# Design review of a minibinder for a ketopantoate reductase domain

The starting design is a helical, 70-residue minibinder that lays its second helix across a largely hydrophobic face of the target, a ketopantoate reductase N-terminal domain-containing protein from Pseudomonadota. All structures and binding effects described here are computed predictions, not laboratory measurements.

Target: MSKKIAVLGAGAIGSMISADLTEAGLDVTVIDQWPAQVEAMKANGLHIQFRDAELRIKARALHLCELASSNLMFDIVFLAVKGNDHRWLTEFIKPYLKSDGVLVGTQNGMNDDSIASIIGRERTIGCSMELSGEIFTPGLVQRNTSRSHT

Starting design: MDRLIRRLSREMGAKSFIKGLIIGYAAVYSIDPTEGLYERIRRLAEEELERNGDEDVRRILEILERMRRR

A model of the two together, with the target as the first chain:
Amino acid sequence: MSKKIAVLGAGAIGSMISADLTEAGLDVTVIDQWPAQVEAMKANGLHIQFRDAELRIKARALHLCELASSNLMFDIVFLAVKGNDHRWLTEFIKPYLKSDGVLVGTQNGMNDDSIASIIGRERTIGCSMELSGEIFTPGLVQRNTSRSHT
Amino acid sequence: MDRLIRRLSREMGAKSFIKGLIIGYAAVYSIDPTEGLYERIRRLAEEELERNGDEDVRRILEILERMRRR
């Protein structure tokens, strides 16, 4: 049985992670609090434009409220949200993280300590990421680098 | 989850998008080792090594190679 991965946050970082993992053949669910983004992903998938290419990825996209009825439990969660949302979204996703699952934070080390206080240090992996990408239209991520660079 | 990947993520203090992706994807690979993910990590890591020779990235590749051969 393949492992289940959640990407919580469909901003520029979360969209890139979702596209990469989905393209790699993994079982990815994308969850976001911005309704227009979720509806765009449900209707048309995730669209990423690079300088020299474009990518369209079919993604399982959910609103936050849809998790309660989904019966999904995750082996890995990427927490790809803004800093002021980290704590409450970690609390929000915690019931959907399997007991042996891990949460990967994408912000700086101070947010990693917050996350660890909620789910435990042993279940937390910190990956500080700085983004160069933009979302001007729901469902479309624009990158100013080549596809091969990523 | 491989303890080496957890330890490296804390020690590296990944401050770039690419290093962050490499660490996170390696964590996924340690749980669900697929060829597609390996290739994506390898490409990211090789590009980063060409750019700056980052020792932490090299160590992650070594860990991934050991996992892949098992």

Along that helix, binder Phe17 and Leu21 meet target Met129, Ile23 rests on target Cys127, and Val28 and Ile31 cover target Ile76. Target Asp20 takes a hydrogen bond from binder Tyr25 and a salt bridge from binder Arg40, while binder Met1 lies against target Val102 and Ile125. Each trial mutates the best binder so far, called the incumbent.

Trial 1. With p.Phe17Tyr and p.Ile23Leu in helix 2, predicted affinity rises, and both are kept. Tyr17 holds target Met129 and Leu131 but trades Ile13 and Met16 for Thr150, a polar neighbour that may suit its hydroxyl. Leu23 stays on target Cys127. Either mutation could be responsible.

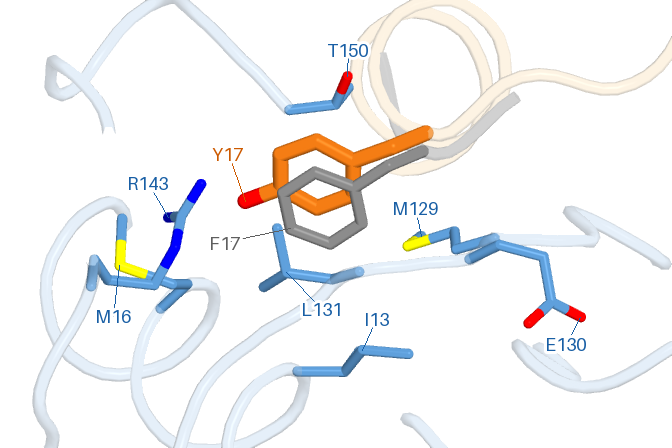
The p.Phe17Tyr site, with the old side chain gray, the new one orange, and target residues including Met129, Leu131 and Thr150 blue. Each close-up shows one of several predicted models, with close polar atoms joined by dashes; the description keeps to bonds found in a majority of the models.

Trial 2. Pairing p.Asp32Glu with p.Leu37Phe is predicted to diminish binding, so the incumbent stands. Loop residue Glu32 preserves a hydrogen bond to the target Lys3 backbone, and Phe37 in helix 3 spreads from target Leu26 onto Leu21 and Ala24. Binder Lys15 leaves target Ser128, but the contacts offer no clear explanation.

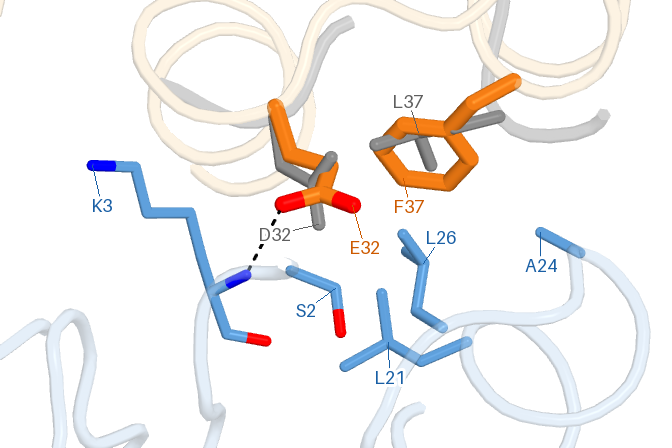
Mutations p.Asp32Glu and p.Leu37Phe beside target Lys3, Leu21, Ala24 and Leu26.

Trial 3. Together, p.Tyr25Met, p.Val28Ile, p.Leu37Phe and p.Arg40Lys give a predicted loss and are dropped. Ile28 reaches more hydrophobic surface, but Met25 gives up the tyrosine's packing and hydrogen bond, and Lys40 rests on target Ala24 without the salt bridge. Depriving target Asp20 of both partners is a plausible cause.

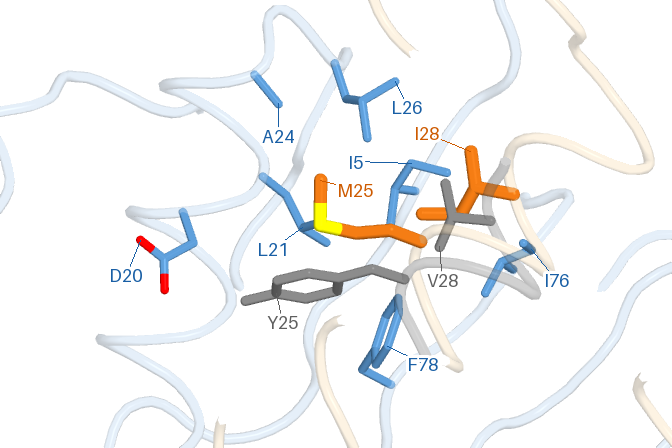
Mutations p.Val28Ile and p.Tyr25Met among target Asp20, Leu21, Ile76 and Phe78.

Trial 4. With p.Met1His, p.Leu21Ile, p.Leu23Ile and p.Ile31Val, predicted affinity falls sharply, and none is kept. The more polar His1 lets go of target Val102 and Ile125, and the shorter Val31 loses target Asp75. Both isoleucines retain their partners, although β-branched residues generally favor helices less than leucine does. Several costs may be adding up.

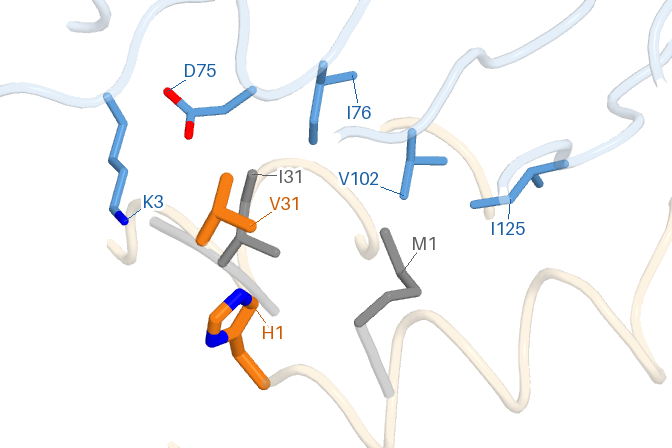
Mutations p.Ile31Val and p.Met1His with target Lys3, Asp75, Ile76, Val102 and Ile125.

Trial 5. Introducing p.Ile18Trp and p.Arg51Val leaves predicted binding about the same, and the incumbent stays. Trp18 settles on target His149 and Thr150, where isoleucine only grazed the chain's end, while position 51 remains marginal. Covering more of this terminus appears to offer little.

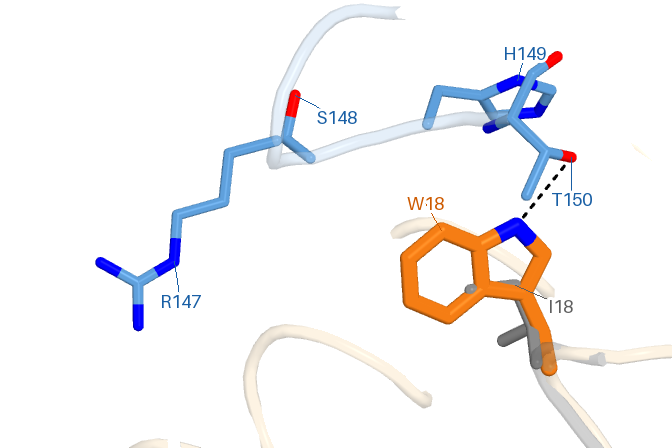
Mutation p.Ile18Trp near target Arg147, Ser148, His149 and Thr150.

Trial 6. The set p.Leu23Met, p.Gly24Gln and p.Leu37Ile brings a large predicted loss and is discarded. Gln24 puts a polar side chain against target Ile17, Leu21, Phe78 and Met129, where glycine made little contact. The binder shifts, and Met23 nearly loses target Cys127, while Ile37 stays on target Leu26. Glycine may be what lets helix 2 sit close.

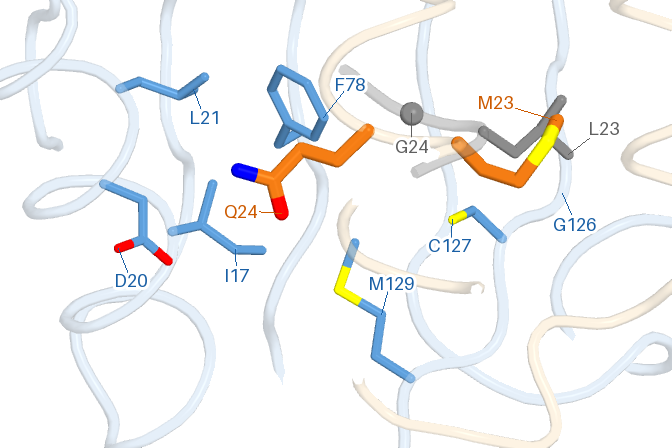
Mutations p.Gly24Gln and p.Leu23Met with target Ile17, Phe78, Cys127 and Met129.

Trial 7. Combining p.Ser9Asn, p.Thr34Tyr and p.Leu37Met is predicted to diminish binding greatly, so all are rejected. In the incumbent, Ser9 hydrogen-bonds to the target Gly126 backbone, and Thr34 and Leu37 lie by target Leu26. The variant cannot be placed reliably, leaving the cause unresolved.

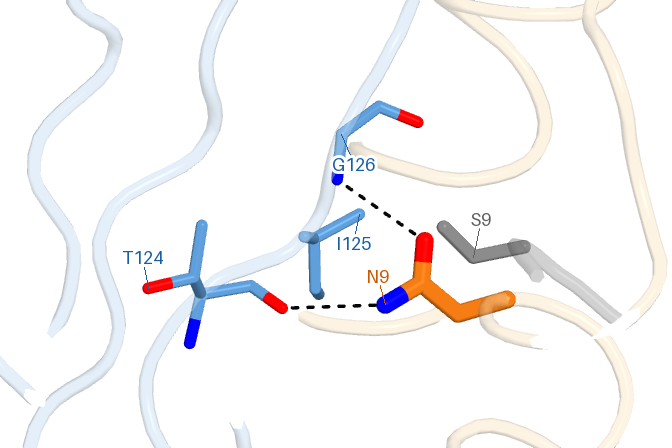
Mutation p.Ser9Asn beside target Thr124, Ile125 and Gly126.

Trial 8. Mutations p.Arg6Trp, p.Gly13Lys and p.Ala14Val yield a predicted gain and join the incumbent. In helix 1, Trp6 lies against target Glu122 and Ile125, giving up arginine's hydrogen bond to the Glu122 backbone. In the following loop, Val14 newly reaches target Cys127, while Lys13 finds no lasting partner. Added hydrophobic contact probably helps, though no mutation is isolated.

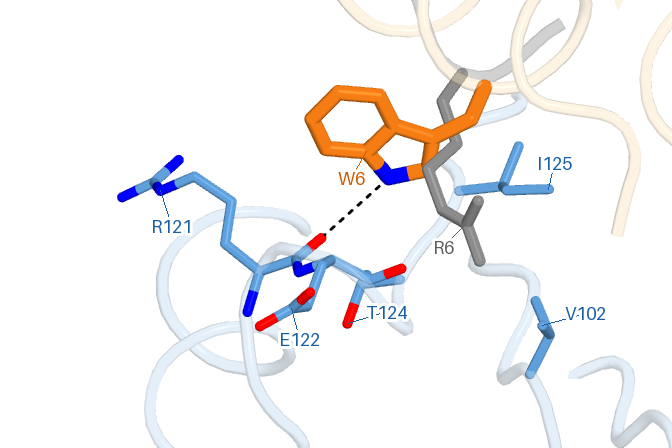
Mutation p.Arg6Trp beside target Arg121, Glu122 and Ile125.

Trial 9. Adding p.Ile22Leu and p.Thr34Val is predicted to boost binding, and both are carried forward. Loop residue Val34 swaps a hydroxyl for a methyl and nestles against target Leu26, which threonine only brushed. Position 22 stays off the target, but leucine could steady helix 2. Binder Trp6 also gains a hydrogen bond to the target Thr124 backbone.

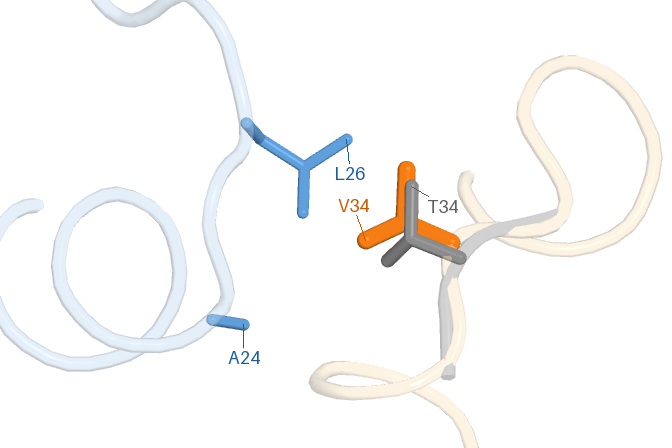
Mutation p.Thr34Val next to target Ala24 and Leu26.

Trial 10. After p.Met1Val and p.Asp32Arg, predicted affinity falls, and neither is retained. Val1 still reaches target Val102 but loses Ile125. Arg32 forfeits the backbone hydrogen bond to target Lys3 and brings a positive charge near that lysine. Either change could account for the decline.

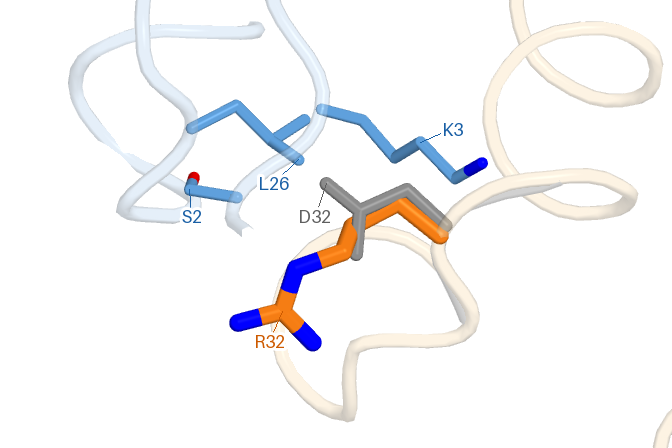
Mutation p.Asp32Arg with target Ser2, Lys3 and Leu26.

Trial 11. With p.Lys15His, p.Gly20Tyr and p.Leu21Met, predicted affinity is essentially unchanged, and the incumbent remains. Unlike glycine, Tyr20 reaches target Ile13, Ile17 and Phe78 and hydrogen-bonds to the backbone of target Leu79 and Val104. Meanwhile His15 loosens from target Ser128 and Met21 loses target Met129, possibly cancelling any benefit.

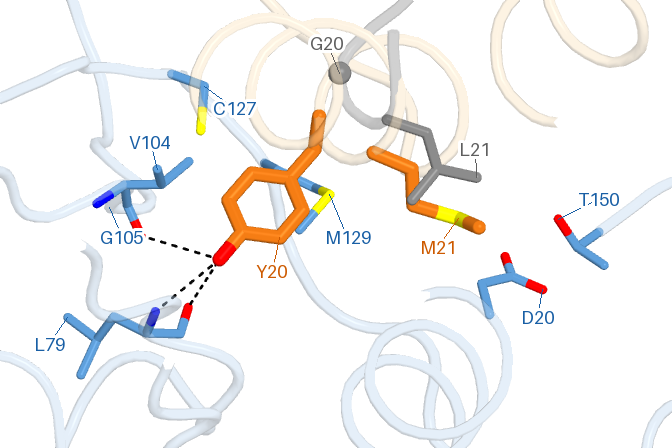
Mutations p.Gly20Tyr and p.Leu21Met among target Leu79, Val104, Cys127 and Met129.

Trial 12. The pair p.Trp6Tyr and p.Leu37Ile makes little predicted difference and is not adopted. Tyr6 bonds to the target backbone at Glu122 instead of Arg121 and Thr124. Ile37 keeps target Leu21 and Leu26 and adds Ala24. Both sites seem to tolerate these similar side chains.

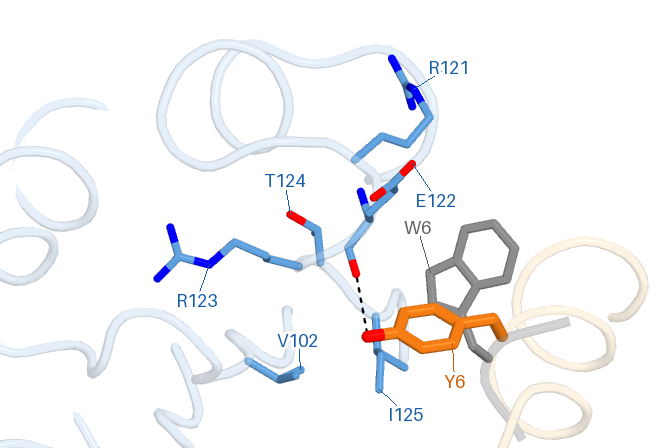
Mutation p.Trp6Tyr near target Arg121, Glu122, Thr124 and Ile125.

Trial 13. Together, p.Ala27Val, p.Glu47Ala, p.Ile60Val and p.Met67Leu produce a predicted gain and form the new incumbent. Val27 in helix 2 makes firm contact with target Ile125, which alanine scarcely reached. Filling that gap may help, but the other mutations, which have no steady target contact, could act through the binder's fold.

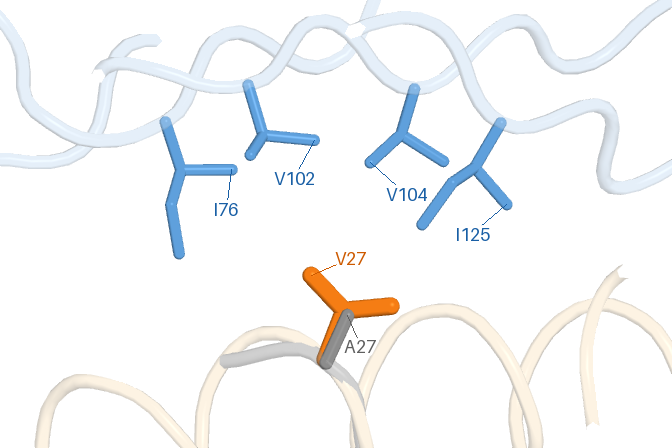
Mutation p.Ala27Val with target Ile76, Val102, Val104 and Ile125.

Trial 14. With p.Tyr25Asp and p.Arg40Asp, predicted affinity falls steeply, and the incumbent holds. No reliable placement emerges. Both partners of target Asp20 now share its negative charge, so repulsion and the loss of aromatic packing are likely causes.

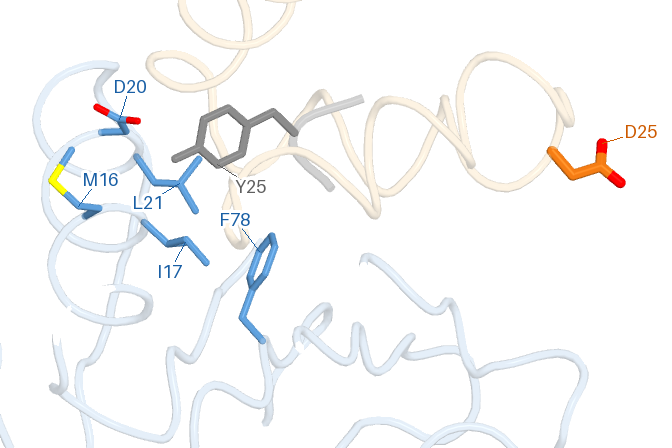
Mutation p.Tyr25Asp, with the variant overlaid on the earlier pose, near target Ile17, Asp20 and Leu21.

Trial 15. Introducing p.Arg10Tyr and p.Gly24His gives a large predicted loss, and both are dropped. Position 10 has no stable contact before or after. His24 presses against target Phe78 and Val104 and adds backbone hydrogen bonds, yet binder Leu21 loses target Met129 and binder Leu23 loses target Ile125. As with glutamine, bulk here seems to disturb neighbouring contacts.

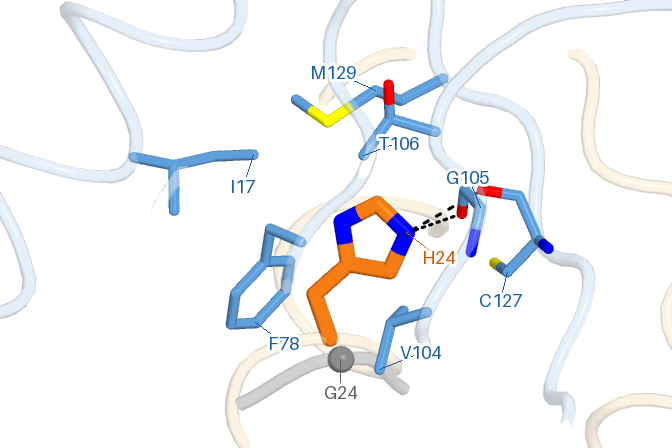
Mutation p.Gly24His among target Phe78, Val104, Gly105, Cys127 and Met129.

Trial 16. Combining p.Gly20Ile and p.Ile31Arg is predicted to diminish binding severely, and neither is kept. The binder sits differently, with neither new residue engaging the target, and Ile31's packing against target Lys3 and Ile76 is gone. Charge at position 31 or branching at position 20 may be responsible. Size alone at position 20 is a weak explanation, since tyrosine fits there.

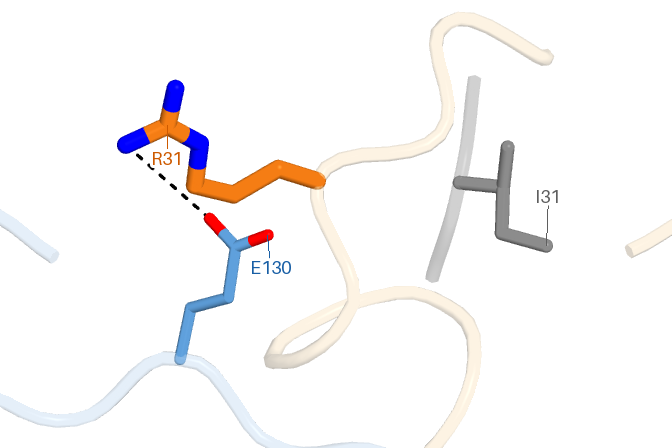
Mutation p.Ile31Arg, with the old binder overlaid on the new pose and target Glu130 shown.

The best design overall comes from trial 13 and also carries the mutations of trials 1, 8 and 9. Its predicted binding is far better than the starting design's, and its interface is modelled with confidence.

Final design: MDRLIWRLSREMKVKSYIKGLLLGYAVVYSIDPVEGLYERIRRLAEAELERNGDEDVRRVLEILERLRRR

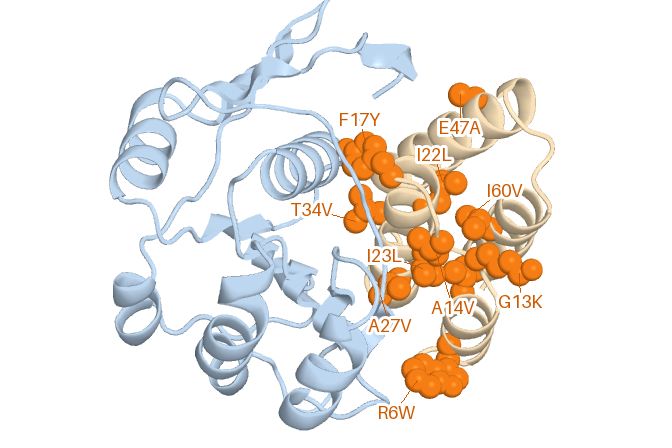
The final complex, with the target pale blue, the binder pale orange, and side chains that differ from the start as orange spheres.

The predictions favor a close-lying, mostly hydrophobic helix 2. Binder Tyr17 and Leu21 cover target Met129, binder Leu23 and Val27 cover target Ile125, and binder Val28 and Ile31 cover target Ile76. Around that helix, they favor a long nonpolar Met1, an aromatic residue at position 6, Val14 against target Cys127, and aliphatic residues at positions 34 and 37 against target Leu26. The polar anchors to preserve are binder Tyr25 and Arg40 on target Asp20, and binder Asp32 on the target Lys3 backbone.

The predictions argue against bulk at binder Gly24, acidic residues facing target Asp20, and positive charges at binder positions 31 and 32. Because the mutations come in groups, each preference is an inference. Modest hydrophobic additions that preserve the binder's seating generally fare better than large side chains inserted into the middle of the interface.